Nanobody changes against a bacterial thioredoxin-dependent peroxiredoxin, trial by trial

The target is a thioredoxin-dependent peroxiredoxin from Bacteria, and the binder is a nanobody; each chain is numbered sequentially from its first residue shown.

Target: MKLPRSAPLFVLLADDGSHVALQELRGQWVVLFFYPRDFSPVCTQQLCHYRDRWEELALPGVVMYGISPDSAERHREFRQQHRLPFPLLADPALEVFRLYQMLSLGKLPTRGVVIIDPEGNIQRWWRSLTGVRYPSAKAIREWLEQLQA

Starting nanobody: QVQLVESGGGLVQAGGSLRLSCAASGRTVSELLMGWFRQAQGKEREFVATIIWSGGSTYYTNSVKGRFTISRDDATNTVYLQMNSLKPEDTAIYYCAAGNAFIFTDAGGELPNAYWGQGTQVTVSS

Structure prediction before any mutation:
């Protein structure tokens, strides 16, 4: 993906039954965590790692969302069971995955991180080549610090 | 399963008004994004308006801004499209749609993998 570029705009249902519209998040840094499936071992490990290191990620002016194809109801169960401190967005049709180039072989949801600046431009795009690796909370914090500098 | 039933279409002279209704039923209808699309003869279906239930935000295609108003009634799970100052160019089959995601485009937007009603004809004579 060639960067920086305008972030594709979307509205998705969140785990709490509300909707999140990316267009309405202008003025904030937005971090999107794409992952393939709620409750899988790697996805659980990744998101719990971010939960356990949340003080490093919870910066002023930054909002964070997980995105997977699971339903909002499944997200609510996953978020509550693991006490995740960020909302989870449902993309069951894989449309936001496709728009953000987070599909392996053009079809399969994979793992990735996108950082969008307050003007709505993607400044960072990262996708796992193996589907099993993810950036640490420290790496994400360092990316945010570099981009905000 | 989601079912959508449109009504309110018809024939009207330019400058007139119509109100379209879409009654929605099924599981989790209150969590869906709902909107209106239209298809003129020989053209592709295009976005008209959508309402985001949480927060109440509305979005419109540019050609209808200021003339059309989308609204929703919680008690009846019904979405309305009030169409004022109608023009012959508004002639189309109007479809109600409901979906889990809304994607913004140059033409206004899309509801991928939406549930669709059967459509109601709106004809505006000059």
């Amino acid at each position: 993906m060639k960067l920086p570029r305008s972030a594709p705009l979307f509205v998705l249902l969140a785990d709490d039954g509300s909707h999140v519209a990316l267009q309405e998040l202008r003025g904030q840094w937005v971090v999107l965590f794409f992952y393939p499936r709620d409750f899988s071992p790697v996805c659980t490990q990744q998101l719990c790692h971010y939960r356990d290191r949340w003080e490093e990620l919870a910066l002023p002016g930054v909002v964070m969302y997980g995105i997977s194809p699971d339903s909002a109801e499944r997200h609510r169960e996953f978020r509550q069971q693991h006490r995740l401190p960020f909302p989870l967005l449902a993309d069951p049709a894989l449309e936001v995955f496709r728009l953000y180039q987070m599909l392996s072989l053009g079809k399969l949801p994979t793992r990735g991180v996108v950082i969008i600046d307050p003007e709505g431009n993607i400044q960072r795009w990262w996708r796992s080549l193996t589907g099993v690796r993810y950036p640490s909370a420290k790496a994400i914090r360092e990316w945010l610090e570099q981009l905000q500098a | 399963q989601v079912q959508l039933v449109e009504s309110g279409g018809g024939l009207v002279q330019a400058g007139g008004s119509l109100r379209l209704s879409c009654a929605a039923s099924g599981r989790t209808v209150s969590e869906l994004l709902m909107g209106w699309f239209r298809q003129a003869q020989g053209k592709e279906r295009e976005f008209v308006a959508t309402i985001i239930w949480s927060g109440g935000s509305t979005y419109y295609t540019n050609s209808v801004k200021g003339r059309f108003t989308i609204s929703r009634d919680d008690a009846t799970n019904t979405v309305y499209l009030q169409m004022n100052s109608l023009k012959p160019e508004d002639t189309a089959i109007y479809y109600c749609a409901a979906g889990n995601a809304f994607i913004f485009t140059d033409a206004g937007g899309e509801l991928p993998n939406a549930y669709w009603g059967q459509g109601t004809q709106v004809t505006v004579s000059s």

Every structure here, and every gain, loss or neutral effect, is a computational estimate and not a laboratory measurement.

Trial 1. The change is G55S, in CDR2 of the starting design. G55 has no steady contact with the target, so a hydroxymethyl group is added where there was no side chain. The change is computed to be favorable, and G55S becomes part of the incumbent. The new S55 only grazes the target's E24. A small polar group beside an acid is a reasonable match, but so light a touch explains the gain only in part.

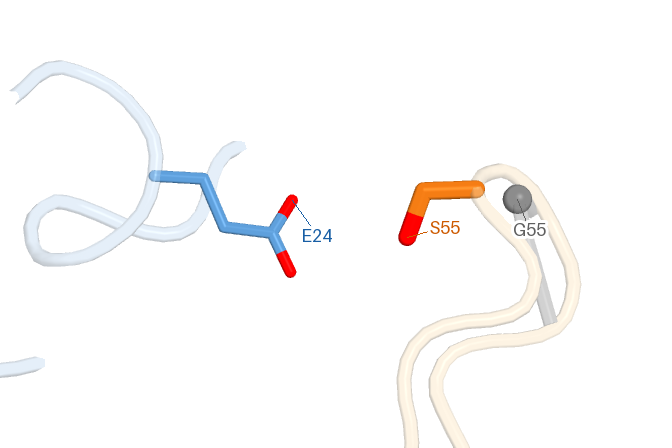
Close-up of G55S, with the old side chain in gray, the new one in orange and the target's E24 in blue. The close-ups each come from a single predicted structure, whose polar contacts are dashed; the text follows the consensus of the predictions, so the two can differ.

Trial 2. L33S is made in CDR1. In the incumbent, L33 lies against the target's V11 and H19, giving a greasy surface to that strand region. Computed binding goes down by a large margin, and L33 stays. The model no longer settles on a trustworthy placement for the variant, so there are no new contacts to read. The likely reason is that serine is too small and too polar to replace leucine's hydrophobic packing. This is a single change, so the predicted loss belongs to it alone.

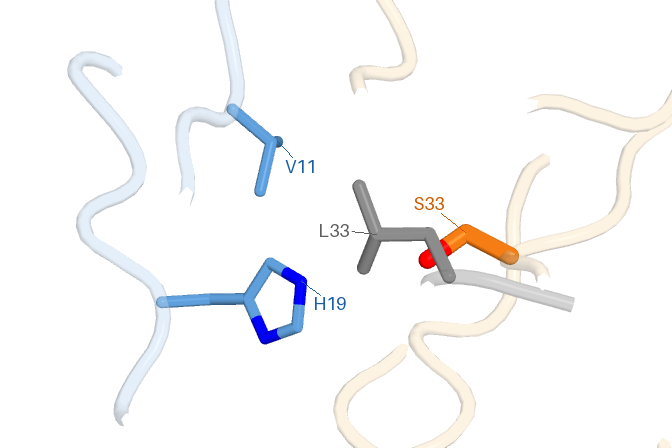
Close-up of L33S, with the target's V11 and H19.

Trial 3. Two CDR3 changes come together: G109S and P112S. G109 makes no steady contact, while P112 rests against the target's E95. The pair is expected to be a far weaker binder, and the incumbent is unchanged. No reliable pose emerges for either new serine. Replacing proline with serine gives up a rigid, nonpolar ring, and a serine at 109 is less flexible than glycine; either could matter, and the trial can't separate them.

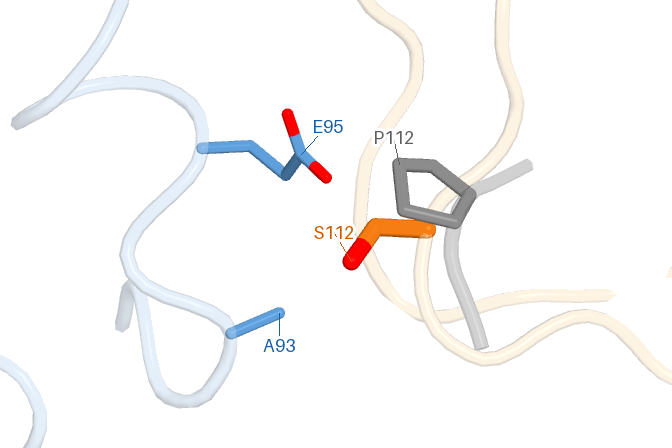
Close-up of P112S, with the target's A93 and E95.

Trial 4. This trial pairs Y59N in CDR2 with P112H in CDR3. Y59 packs against the target's Q23 and hydrogen-bonds to its E24; P112 again sits on E95. The modelled interaction gets much weaker, so both original residues remain. The variant's placement is uncertain, which leaves only inference: asparagine is smaller than tyrosine and has no aromatic ring to cover Q23. What P112H contributes to the loss is unknown.

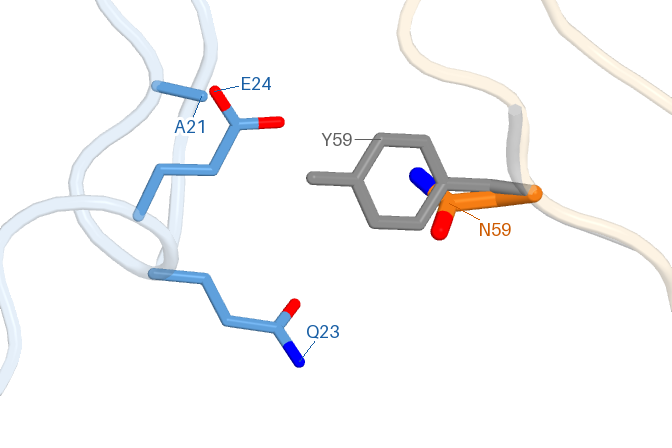
Close-up of Y59N, laid onto the earlier design's pose, with the target's A21, Q23 and E24.

Trial 5. Three changes are made at once: I52V in CDR2, with G108S and E110A in CDR3. I52 packs on the target's V11 and H19, whereas G108 and E110 have no steady contact. The set is computed to be strongly unfavorable, and none of it is kept. The model gives no dependable pose. Valine is still greasy but one carbon shorter than isoleucine, so it may fill the space over V11 less well, though the two CDR3 changes could be just as responsible.

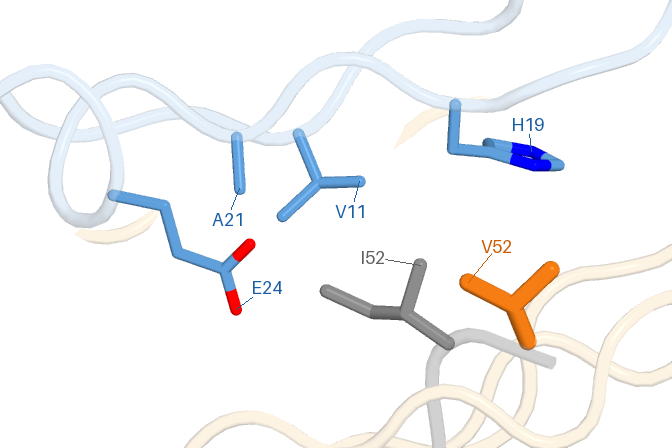
Close-up of I52V, with the target's V11, H19, A21 and E24.

Trial 6. The changes are E31N in CDR1, S54T in CDR2 and F102M in CDR3. E31 packs on the target's L13, and its backbone hydrogen-bonds to H19. S54 packs on S18, and its side chain hydrogen-bonds to the backbone of H19. F102 pairs backbone to backbone with V11 and packs on it. Together they bring a predicted gain, and all three join the incumbent. N31 and M102 keep their predecessors' contacts, while T54 adds a hydrogen bond to H19 itself. That extra bond may help, but the credit is shared, and elsewhere I103 loses its packing on E95 and F104 its packing on F10.

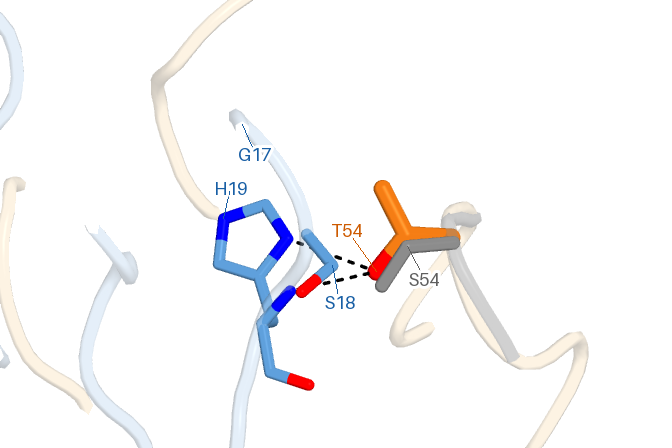
Close-up of S54T, with the target's G17, S18 and H19.

Trial 7. Three CDR3 changes are combined: N100E, F104L and P112S. N100 packs on the target's P92, P112 on E95, and F104 on L9, where it also makes a backbone-to-backbone hydrogen bond. The variant is expected to be a weaker binder, so the incumbent stands. L104 keeps the L9 bond and also reaches V11, but E100 only brushes L13 and P92, and S112 only brushes A93 and E95. The binder's Y59 also loses its packing on Q23. Thinner contact at 100 and 112 plausibly outweighs what L104 gains, though no single change can be blamed.

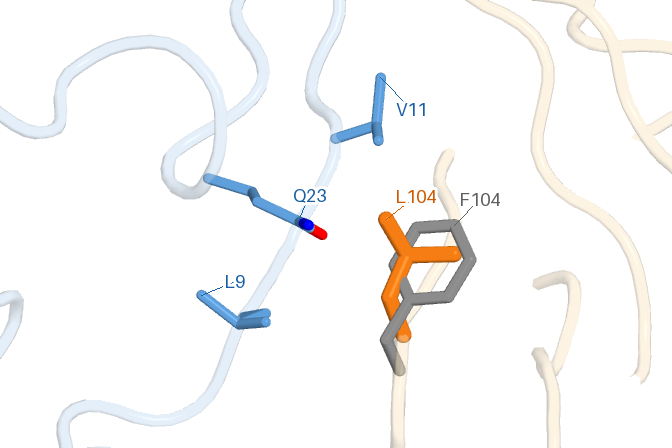
Close-up of F104L, with the target's L9, V11 and Q23.

Trial 8. Both changes are in CDR2: T54Y and S57R. T54 packs on the target's S18 and hydrogen-bonds to H19, both to its backbone and to its side chain; S57 hydrogen-bonds to E24. The pair produces a large predicted loss, and the incumbent keeps T54 and S57. The variant has no pose worth trusting. An arginine facing the acidic E24 suits it by charge, so the much bulkier tyrosine at 54 is the likelier problem, but this trial doesn't test them apart.

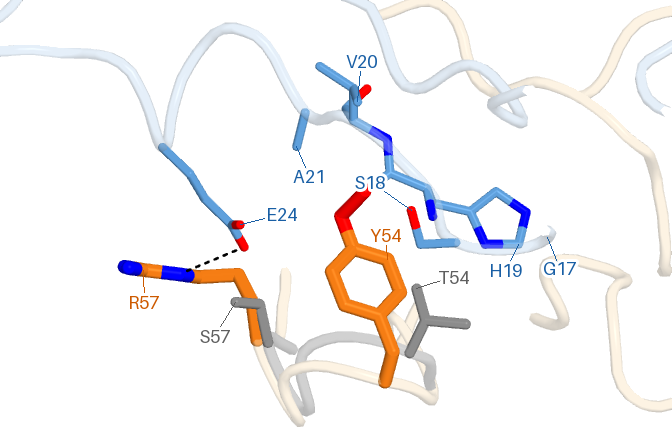
Close-up of T54Y and S57R, with the target's G17, S18, H19, V20, A21 and E24.

Trial 9. Here Y59F in CDR2 is joined by N100L in CDR3. Y59 hydrogen-bonds to the target's Q23 and E24 and packs on Q23; N100 packs on P92. Computed binding stays about level, and the pair isn't carried forward. F59 still packs on Q23 but has no hydroxyl to hydrogen-bond with. L100 lightly touches V11, L12, L13 and P92. A lost polar contact and a wider but shallow greasy one may simply offset each other.

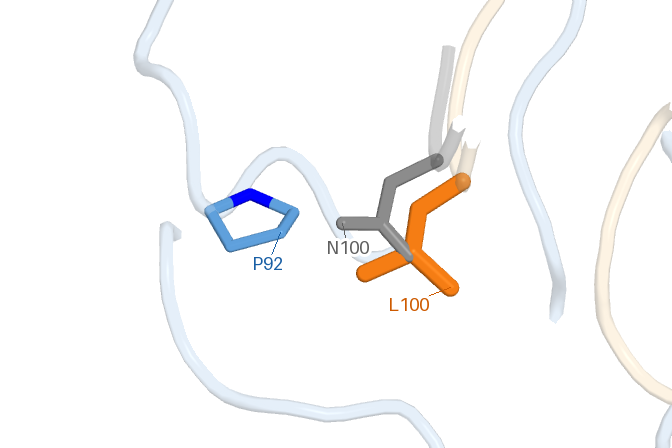
Close-up of N100L, with the target's P92.

Trial 10. Y59F appears again in CDR2, this time with S57K. In the incumbent, S57 hydrogen-bonds to the target's E24, and Y59 bonds to Q23 and E24 while packing on Q23. The modelled interaction gets stronger, so K57 and F59 enter the incumbent. K57 packs on E24 and forms a salt bridge with it, while F59 now packs on V11, A21 and Q23. Opposite charges at 57 are the plainest explanation, though the two changes act together. The rest of the interface shifts too: the backbone of N100 gains a hydrogen bond to H19, I103 regains E95 and F104 regains F10, while T54 gives up its contacts with S18 and H19.

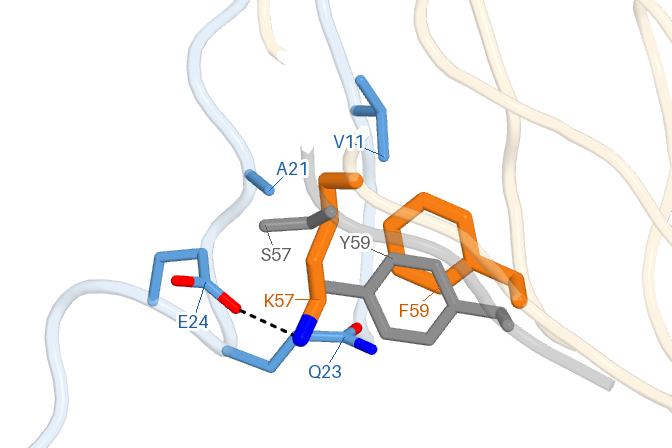
Close-up of Y59F and S57K, with the target's V11, A21, Q23 and E24.

Trial 11. The changes are L32Y in CDR1 and N100E in CDR3. L32 barely reaches the target's H19, and N100 hydrogen-bonds to H19 through its backbone. The pair is computed to be favorable, and Y32 and E100 replace their predecessors in the incumbent. E100 keeps the backbone bond and adds packing on L13, while Y32 touches H19 as lightly as leucine did. The longer side chain of glutamate probably accounts for the new L13 contact, but Y32's share is unclear. L33 loses its packing on H19 in exchange.

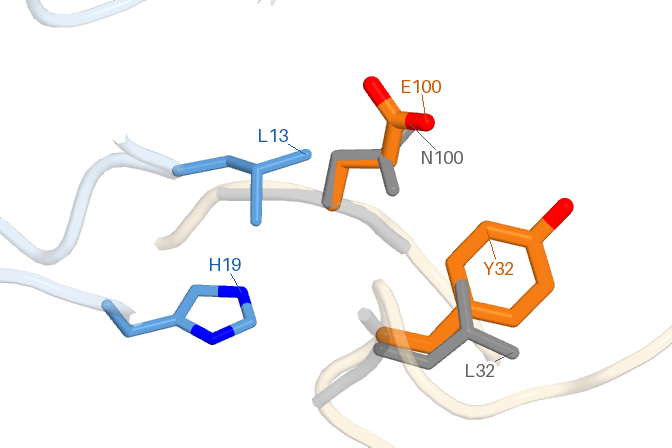
Close-up of N100E and L32Y, with the target's L13 and H19.

Trial 12. F59W in CDR2 is combined with E100L and T105Q in CDR3. F59 packs on the target's V11, E100 packs on L13 with its backbone bonded to H19, and T105 just touches L99. The variant is expected to be a much weaker binder, so the incumbent holds. W59 packs on V11 and A21, yet the binder's I52 loses V11. L100 only skims L12, L13 and H19, without the backbone bond, and Q105 skims R98 and L99. Tryptophan's extra size may disturb its neighbor I52, but the contacts don't fully explain so large a drop.

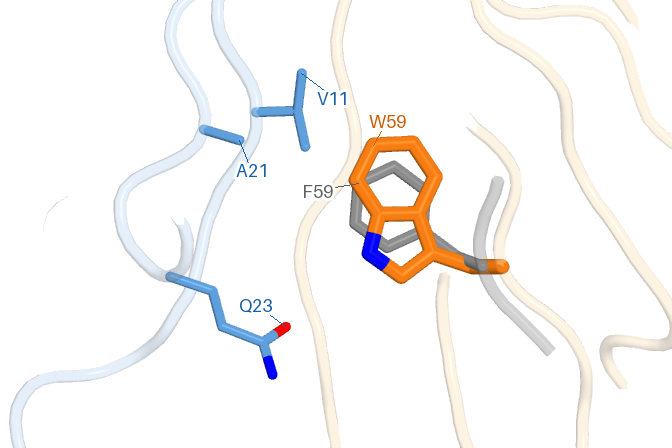
Close-up of F59W, with the target's V11, A21 and Q23.

Trial 13. S30P is a single change in CDR1. S30 makes no steady contact with the target. The predicted effect is close to neutral, and the incumbent keeps S30. P30 merely grazes G17 and H19, which fits a position at the edge of the interface, where a new side chain has little to hold.

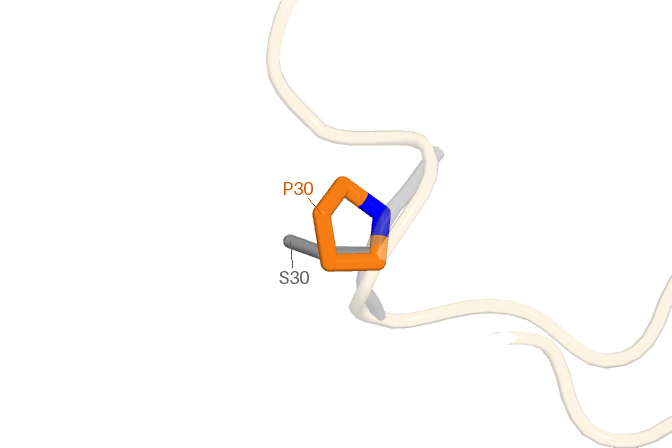
Close-up of S30P, where no target residue is close enough to be drawn.

Trial 14. Three CDR3 changes come together: E100N, I103R and P112G. E100 packs on the target's L13 and bonds to H19 through its backbone; I103 packs on E95 and L99; P112 packs on A93 and E95. Computed binding drops sharply, and all three originals stay. The model finds no convincing pose. Arginine's charge is a poor substitute for isoleucine's greasy contact with L99, and glycine leaves no side chain at 112, but the blame can't be divided.

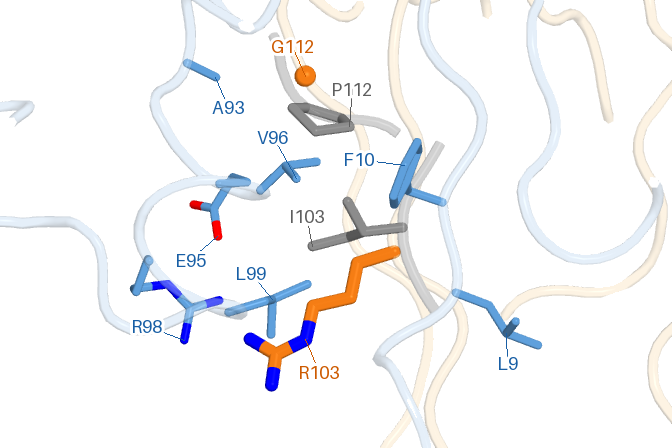
Close-up of I103R and P112G, laid onto the earlier design's pose, with the target's L9, F10, E95, A93, V96, R98 and L99.

Trial 15. Y32R in CDR1 is paired with T105S in CDR3. Y32 lightly touches the target's H19, and T105 lightly touches L99. The result is a predicted loss, and the incumbent is unchanged. R32 still only touches H19, and S105 has no steady contact. L33 regains H19, but N31 loses its backbone bond to H19 and E100 its packing on L13. Those losses probably matter more than the changed side chains' own contacts, though how the two changes cause them isn't evident.

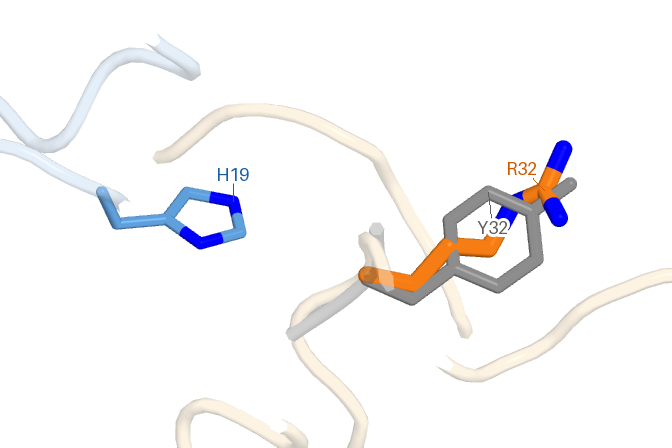
Close-up of Y32R, with the target's H19.

Trial 16. The changes are F59M in CDR2 and M102W in CDR3. Both original residues pack on the target's V11, and M102 also pairs with it backbone to backbone. The modelled interaction becomes far weaker, so F59 and M102 stay. The new pose is unreliable. Methionine lacks an aromatic ring and tryptophan is much larger than methionine, so the shared surface over V11 may be filled badly; which change does the harm is open.

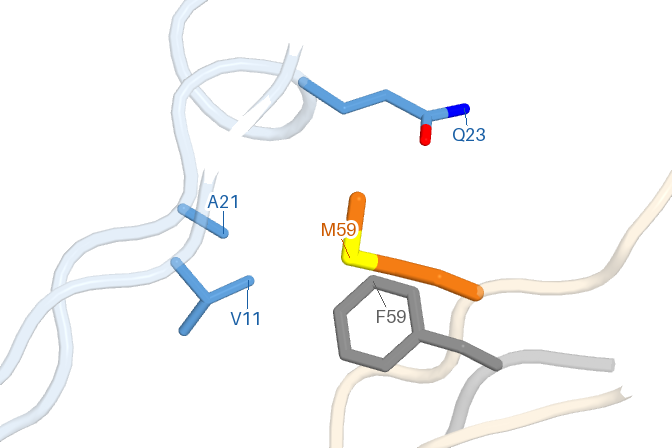
Close-up of F59M, with the target's V11, A21 and Q23.

Trial 17. Two CDR2 changes are made: T54V and F59G. T54 now only brushes the target's G17, while F59 packs on V11. Together they are computed to be highly unfavorable, and neither is adopted. No confident placement results. Glycine removes the whole aromatic side chain over V11, which is the likelier cause given how little T54 touches, but T54V isn't tested alone.

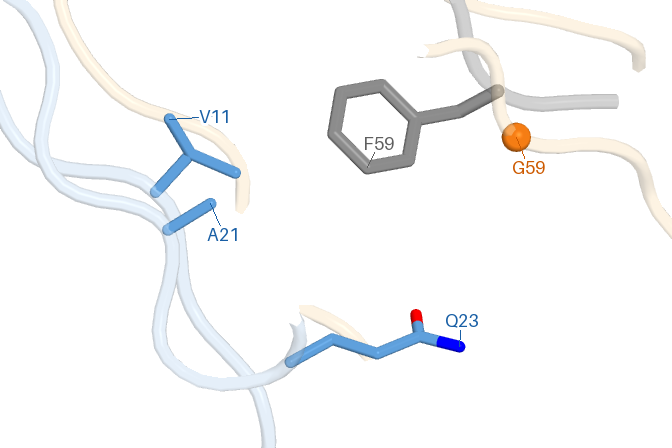
Close-up of F59G, with the target's V11, A21 and Q23.

The overall best is the design from trial 11, which is predicted to bind far more strongly than the starting nanobody, with a confidently modelled interface. It carries E31N, L32Y, S54T, G55S, S57K, Y59F, N100E and F102M.

Final nanobody: QVQLVESGGGLVQAGGSLRLSCAASGRTVSNYLMGWFRQAQGKEREFVATIIWTSGKTFYTNSVKGRFTISRDDATNTVYLQMNSLKPEDTAIYYCAAGEAMIFTDAGGELPNAYWGQGTQVTVSS

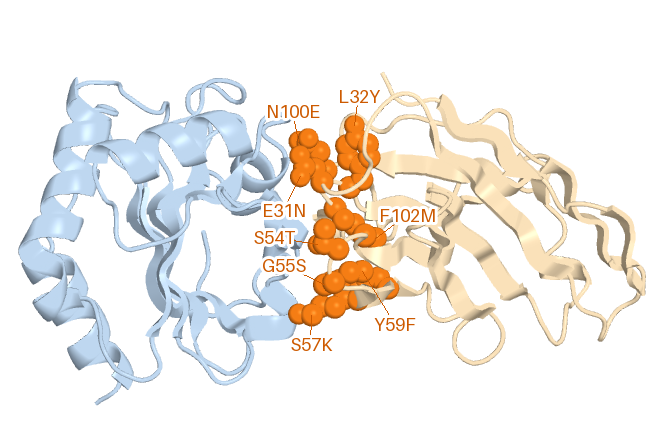
The whole final complex, with the target in pale blue, the binder in pale orange and the side chains that differ from the start as orange spheres.

What this target wants from a binder, as far as the predictions favor anything, is a greasy patch over V11 with polar contacts around it. The clearest case is binder position 33, where leucine is favored and serine alone is costly. Position 52 keeps isoleucine; even valine comes with a large loss, though in company. At 59 the predictions favor phenylalanine: asparagine, methionine, glycine and the larger tryptophan all appear in losing sets, never alone. In CDR3, M102 and F104 hold the target's V11 and L9 through backbone bonds as well as packing, I103 covers E95 and L99, and P112 sits on A93 and E95. Every replacement of P112 falls in a losing combination, so proline is the safer choice there.

Around that patch, N31 and E100 reach L13 with their side chains and H19 with their backbones. E100 depends on context, since glutamate appears in one losing set and one winning set. Near the target's acidic E24, lysine at 57 is favored alongside F59, while arginine is untested without T54Y. Small residues suit 54 and 55, and serine at 55 is a predicted gain on its own. The predictions advise against polar or undersized replacements in the greasy core, and against added bulk at 54, 59 or 102, with the caution that those bulky changes were always tried in company.